Mutations in a minibinder against a Bacillota DUF4288 protein

The target is a DUF4288 domain-containing protein from Bacillota.

Target sequence: MRNKEQELAWQKVIEACIEDVKHHFTDIQQAVEFGWYIQSDNYFVSYIFATDAQLKAAQQSGLTEQINSYHREQLIKRHYPIEGIKDCTFASQEECDREFGGNWYYYFK

Starting binder sequence: MKKAFEKIAKLFDIIKNAEMREEAQIDLLRDLYTIANLTALNYSNVLATESEKKRKELDEEFGEELLELLDDYEKHILATIAEEREIIKRLQ

All structures and binding effects described here, however plausible, are computed predictions and not measurements.

Step 1 mutates binder Asn42 to Phe, which would seem to leave predicted affinity far lower. Asn42 hydrogen-bonds to target Asn103 and the backbone of target Trp104, whereas the variant cannot be placed reliably on the target. A phenyl ring can form neither bond, which probably contributes to the loss.

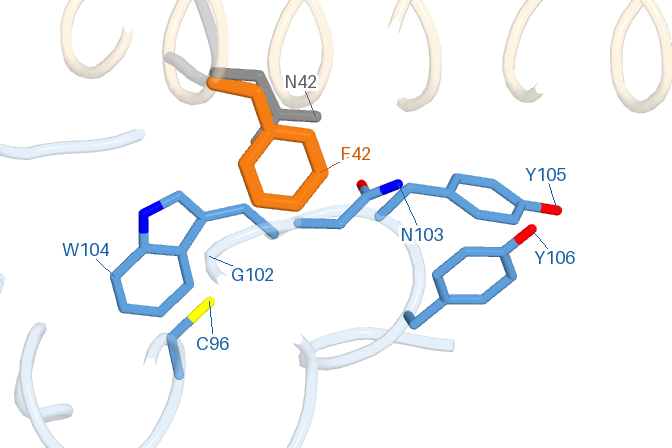
Asn42 to Phe, overlaid on the earlier pose near target Asn103 and Trp104, with the old side chain gray, the new one orange and target residues blue. In every panel, a dashed line is a polar contact in that particular model; a bond that most other predictions lack is treated as absent in the text.

Step 2 combines Asn37 to Tyr, Glu65 to Ser and Leu69 to Met, a set that seems highly unfavorable to modelled binding. In the starting design, Asn37 hydrogen-bonds to the backbone of target Glu33, Glu65 bonds to target Asn103, and Leu69 rests against target Tyr105. The variant has no dependable binding orientation, and no single mutation can be blamed.

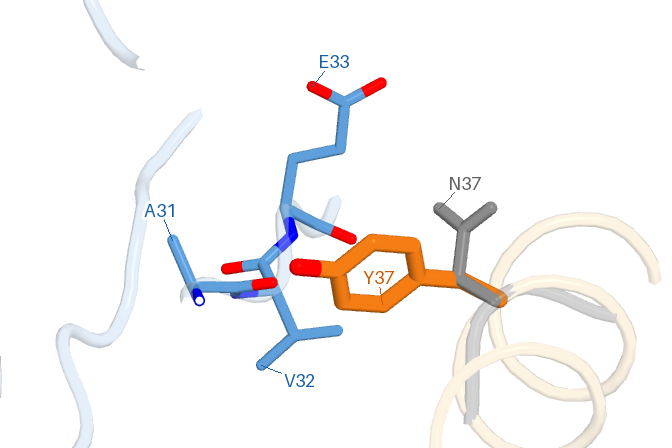
Asn37 to Tyr, overlaid on the earlier pose beside target Ala31, Val32 and Glu33.

Step 3 changes Asn45 to Ile, and the prediction is, in a word, worse. Asn45 hydrogen-bonds to target Gln93, which a hydrocarbon side chain cannot do. The variant's placement is too uncertain to show what isoleucine does instead, and the starting design remains the current lead.

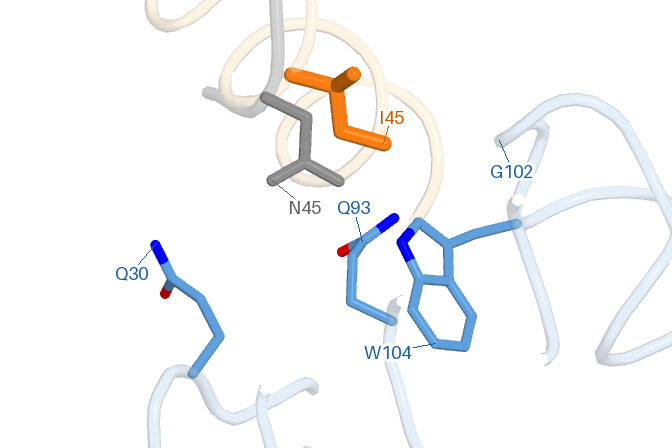
Asn45 to Ile, with target Gln30, Gln93 and Trp104.

In step 4, Glu61 to Arg would seem to raise predicted affinity. Glu61, on the binder's third helix, has no stable contact with the target, while arginine donates a hydrogen bond to the backbone of target Gly101. Binder Leu69 also gains packing against target Tyr106. A long donor side chain plausibly suits this loop, and Arg61 is carried forward.

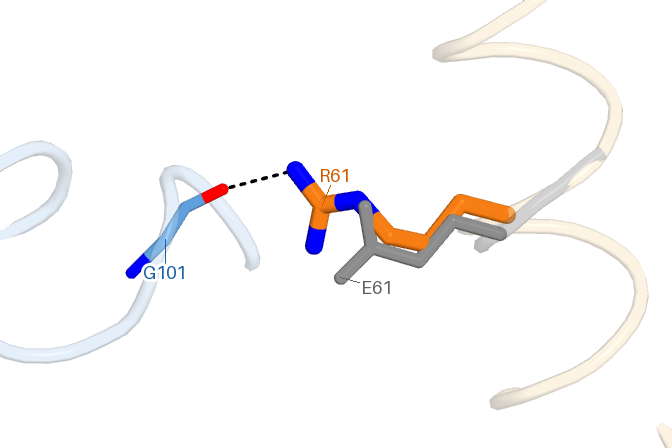
Glu61 to Arg, with target Gly101.

Step 5 places Arg30 to Ser in the current lead, where it seems favorable to computed binding. Arg30, on the second helix, lies against target Gly35 and Trp36, and serine touches only Gly35. Binder Thr34 gains a hydrogen bond to the backbone of target Gly35, and the backbone of binder Ile35 gains one to target Tyr105, while nearby packing rearranges. The smaller residue may let the helix settle better against the target. Ser30 is retained.

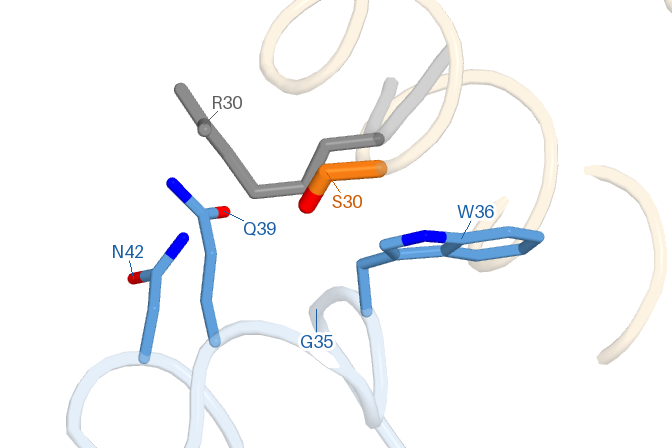
Arg30 to Ser, with target Gly35, Trp36, Gln39 and Asn42.

Step 6, Tyr33 to Asn, is best summed up as neutral in the prediction. Tyrosine hydrogen-bonds to target Glu33 and contacts target Trp36 and Tyr37. Asparagine keeps the Trp36 contact and bonds to the backbone of target Gly35. The exchange appears roughly even, and the current lead is unchanged.

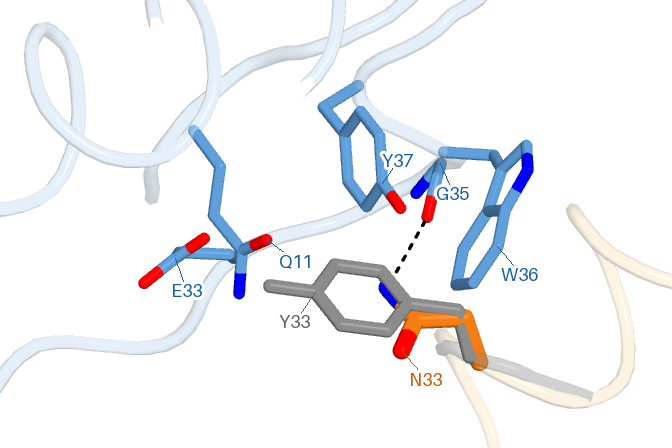
Tyr33 to Asn, with target Glu33, Gly35, Trp36 and Tyr37.

Step 7 joins Lys16 to Glu, Tyr33 to Asn and Leu66 to Met, which together appear to leave predicted affinity higher. Lys16, on the first helix, has no lasting partner, but Glu16 forms salt bridges with target Arg2 and Lys4, and binder Glu22 now engages target Met1 and Arg2. Asn33 repeats its earlier exchange, and Met66, like the leucine, lies against target Tyr105, although hydrogen bonds from binder Ile35 and Thr39 to that tyrosine disappear. Charge pairing with the target's basic N-terminus is a plausible source of the gain, but it is not tested alone. All three mutations enter the current lead.

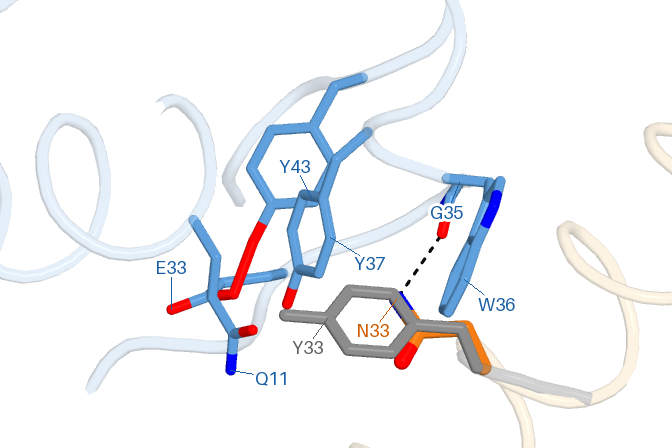
Tyr33 to Asn within the triple mutant, with target Glu33, Gly35, Trp36 and Tyr37.

In step 8, Met66 to Val seems unfavorable to modelled binding. Methionine reaches from the third helix to target Tyr105, while valine makes no persistent contact. The branched side chain is probably too short to span the gap, and Met66 stays.

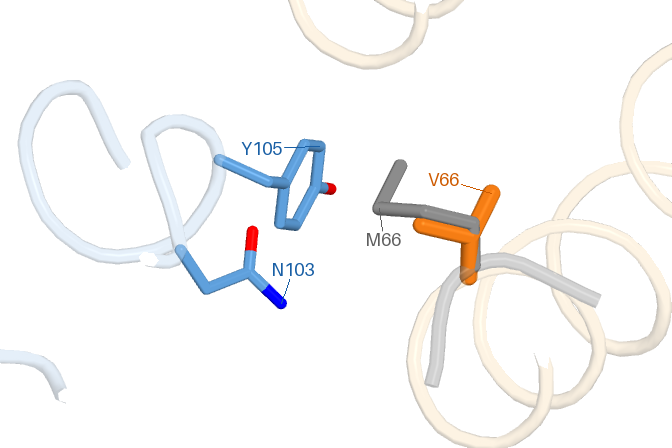
Met66 to Val, with target Asn103 and Tyr105.

For step 9, Thr34 to Val, the computed verdict is worse. Both residues sit against target Phe34, but valine lacks the hydroxyl that bonds to the backbone of target Gly35. The salt bridges of binder Glu16 are also lost. Because the two side chains are nearly the same shape, the comparison suggests that the hydroxyl matters.

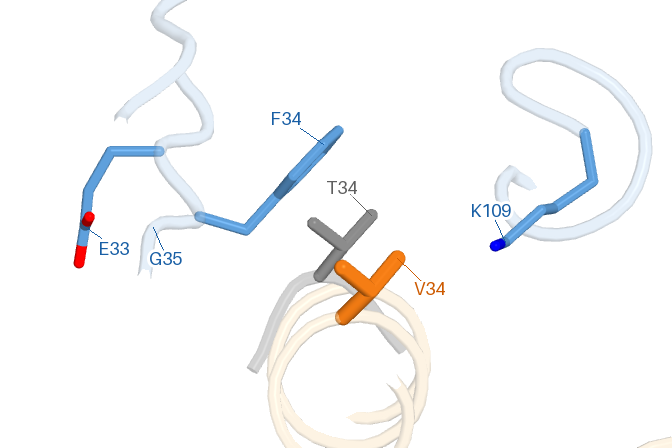
Thr34 to Val, with target Phe34 and Gly35.

Step 10, Ser44 to Lys, would seem to leave predicted affinity about where it was. Serine's hydrogen bond to target Gln30 is lost, and the lysine sits near the like charge of target Lys22. Both changes look unfavorable, so the local contacts do not explain the tolerance. The current lead keeps Ser44.

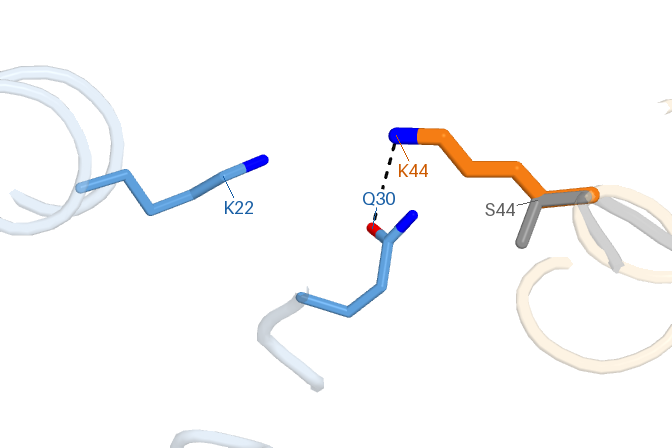
Ser44 to Lys, with target Lys22 and Gln30.

Step 11 introduces Asn33 to Asp, Leu41 to Val and Leu69 to Phe, which together seem strongly unfavorable to predicted binding. Asp33 loses the bond to the backbone of target Gly35. Leu41 fits among target Gln30, Val32, Ile48 and Trp104, of which valine reaches only Val32 and Trp104. Phe69 keeps target Tyr105 but loses Tyr106. The whole binder also shifts, and the cost cannot be divided among the mutations.

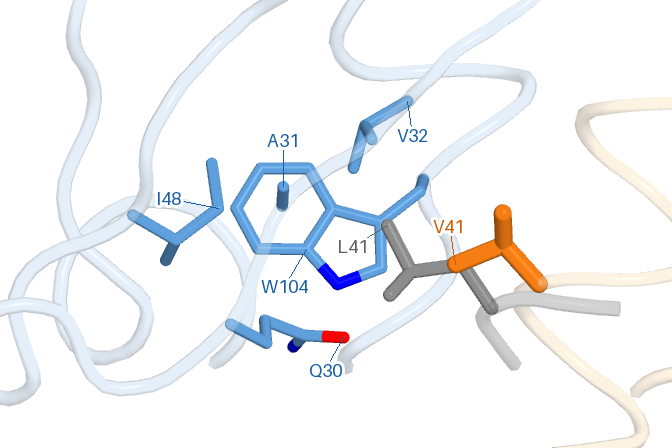
Leu41 to Val, with target Gln30, Val32, Ile48 and Trp104.

Step 12 mutates Glu22 to Asp, and the modelled effect is, in short, neutral. Glutamate contacts target Met1 and Arg2 and hydrogen-bonds to the backbone of each. Aspartate gives up the bond to Met1 but preserves the rest, which apparently suffices. The mutation is not adopted.

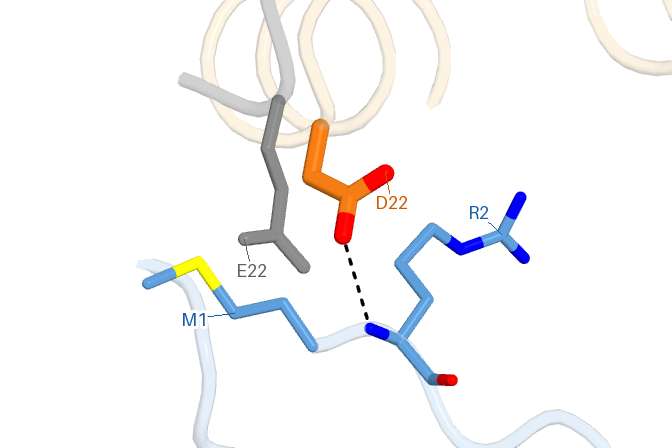
Glu22 to Asp, with target Met1 and Arg2.

In step 13, Arg61 to Leu, Phe62 to Ser and Met66 to Leu appear to leave computed affinity far lower. Arg61's bond to target Gly101, Phe62's packing against target Gly102 and Asn103, and Met66's contact with target Tyr105 all vanish without replacement. Leu66 does reach that tyrosine in an earlier lead, so the result may reflect a collective loosening of the third helix from the target.

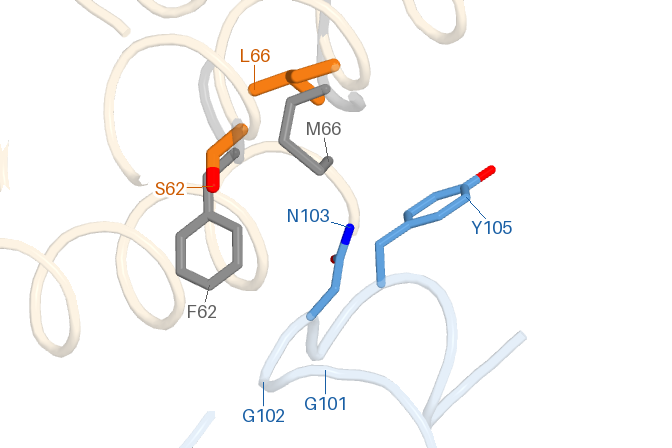
Phe62 to Ser and Met66 to Leu, with target Gly101, Gly102, Asn103 and Tyr105.

Step 14 puts Thr34 to Tyr into the current lead, where it seems very unfavorable to predicted binding. Tyrosine keeps the contact with target Phe34, adds target Tyr105 and Phe108, and bonds to the backbone of target Phe108 and Lys109. However, the bond to target Gly35 is gone, as are the salt bridges of binder Glu16. The new contacts apparently do not repay those losses.

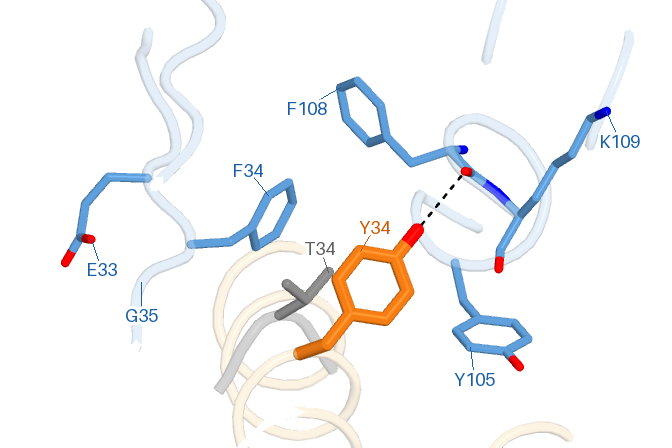
Thr34 to Tyr, with target Phe34, Gly35, Tyr105, Phe108 and Lys109.

Step 15 combines Ile26 to Met, Asn45 to Pro and Arg61 to Lys, and the prediction comes out far worse. Residue 26 trades target Ile38 for Arg2, Pro45 loses the hydrogen bonds to target Gln30 and Gln93, and Lys61 only grazes target Gly101, to which arginine bonds. Proline may also distort the second helix, though its share is not isolated.

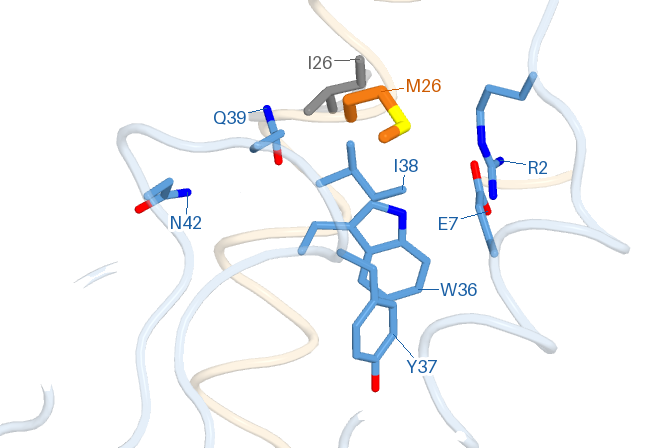
Ile26 to Met, with target Arg2, Trp36, Ile38 and Gln39.

Step 16 applies Asn42 to Phe to the current lead, and it would seem to leave predicted affinity much lower, as in step 1. Here the ring can be modelled against target Asn103 and Trp104, but without asparagine's hydrogen bonds. Binder Phe62 and Met66 also lose their respective contacts with target Asn103 and Tyr105. Both steps suggest that this site needs a compact polar group.

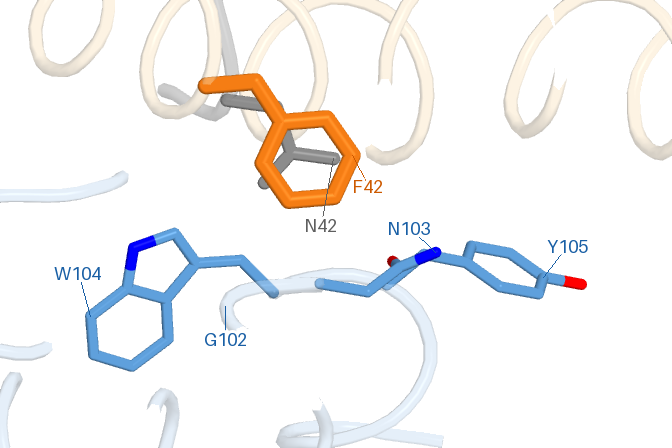
Asn42 to Phe, with target Gly102, Asn103, Trp104 and Tyr105.

In step 17, Ile35 to Arg, Leu41 to Trp and Phe62 to Gln seem severely unfavorable to modelled binding. In the current lead, Ile35 touches target Tyr105, Leu41 sits by target Val32, Ile48 and Trp104, and Phe62 covers target Gly102 and Asn103. No trustworthy complex emerges for the variant, so crowding and lost hydrophobic packing are only possible explanations.

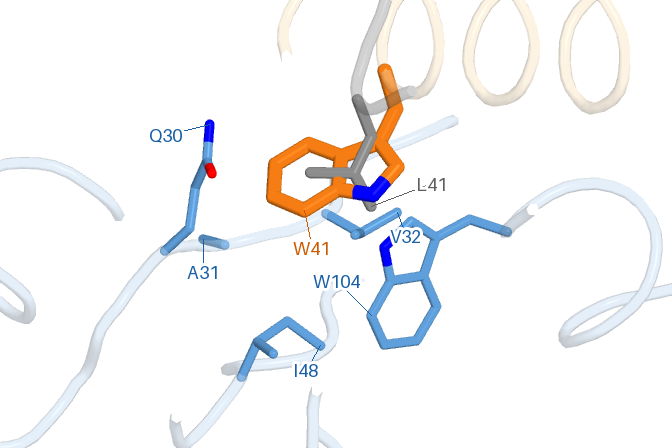
Leu41 to Trp, with target Gln30, Val32, Ile48 and Trp104.

Step 18 changes Thr34 to Trp, and the predicted result is, in a word, worse. The indole contacts target Phe34, Phe44, Tyr105 and Phe108, but threonine's bond to target Gly35 is absent, and binder Ser30 loses touch with that glycine too. Valine, tyrosine and tryptophan all forfeit this bond, which suggests that it is worth more than added hydrophobic surface.

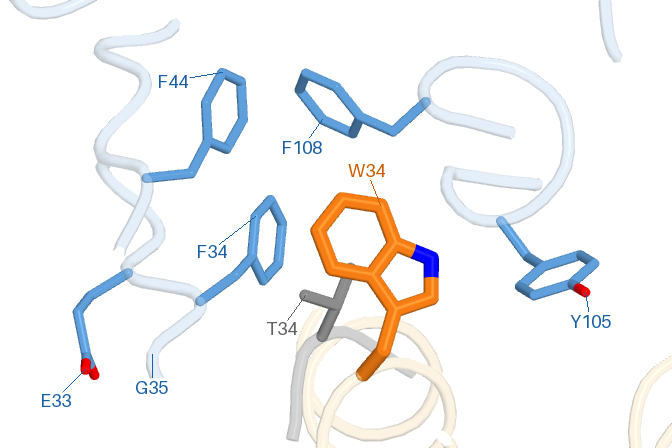
Thr34 to Trp, with target Phe34, Gly35, Phe44, Tyr105 and Phe108.

In step 19, Ile26 to Leu appears to leave computed affinity essentially unchanged. Isoleucine rests against target Ile38, whereas leucine meets target Arg2 and Gln39. One set of packing contacts seems to substitute for the other, and the current lead keeps Ile26.

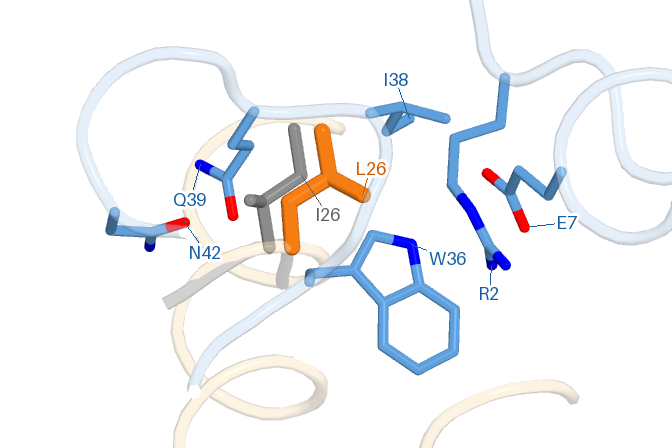
Ile26 to Leu, with target Arg2, Ile38 and Gln39.

The best design overall is that of step 7, which carries Lys16 to Glu, Arg30 to Ser, Tyr33 to Asn, Glu61 to Arg and Leu66 to Met. It is predicted to bind far better than the starting design, and its interface is modelled with confidence.

Final binder sequence: MKKAFEKIAKLFDIIENAEMREEAQIDLLSDLNTIANLTALNYSNVLATESEKKRKELDERFGEEMLELLDDYEKHILATIAEEREIIKRLQ

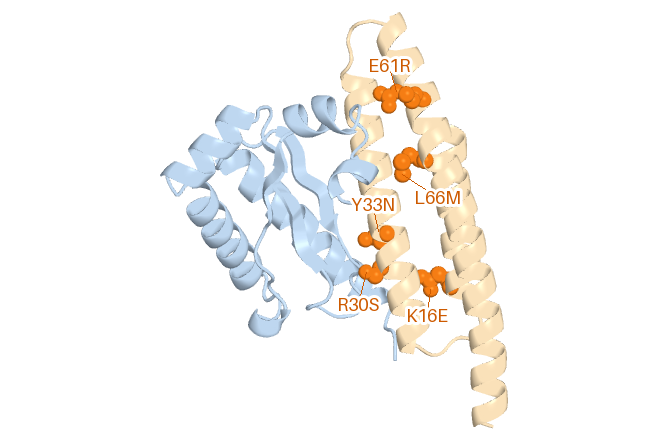
The final complex, with the target pale blue, the binder pale orange and the side chains that differ from the start as orange spheres.

The predictions favor a binder whose second helix combines hydrophobic packing with short polar side chains that bond to the target's backbone. The clearest cases are the hydroxyl of Thr34, directed at target Gly35, and the amide of Asn42, directed at target Asn103 and Trp104. Single mutations also support a small residue at binder position 30 and an amide at 45, facing target Gln30 and Gln93. Binder Ile35, Leu38 and Leu41 cover the target's hydrophobic surface of Val32, Phe34, Ile48, Trp104, Tyr105 and Phe108, and binder Asn37 bonds to the backbone of target Glu33, although none of these is tested alone.

On the flanking helices, the predictions favor reach and complementary charge. Arginine at 61 bonds to target Gly101, and methionine at 66 extends to target Tyr105. Combined mutations give less direct support for an aromatic ring at 62 and for an acid at 16, opposite target Arg2 and Lys4. Binder positions 22, 26, 33 and 44 tolerate the single substitutions examined.

The changes to avoid, on these predictions, are hydrophobic or aromatic replacements at binder positions 34, 42 and 45, a short branched residue at 66, and combinations that resize Leu41 or strip the third helix of its contacts. At position 34 in particular, touching more of the target is not expected to make up for a lost backbone hydrogen bond.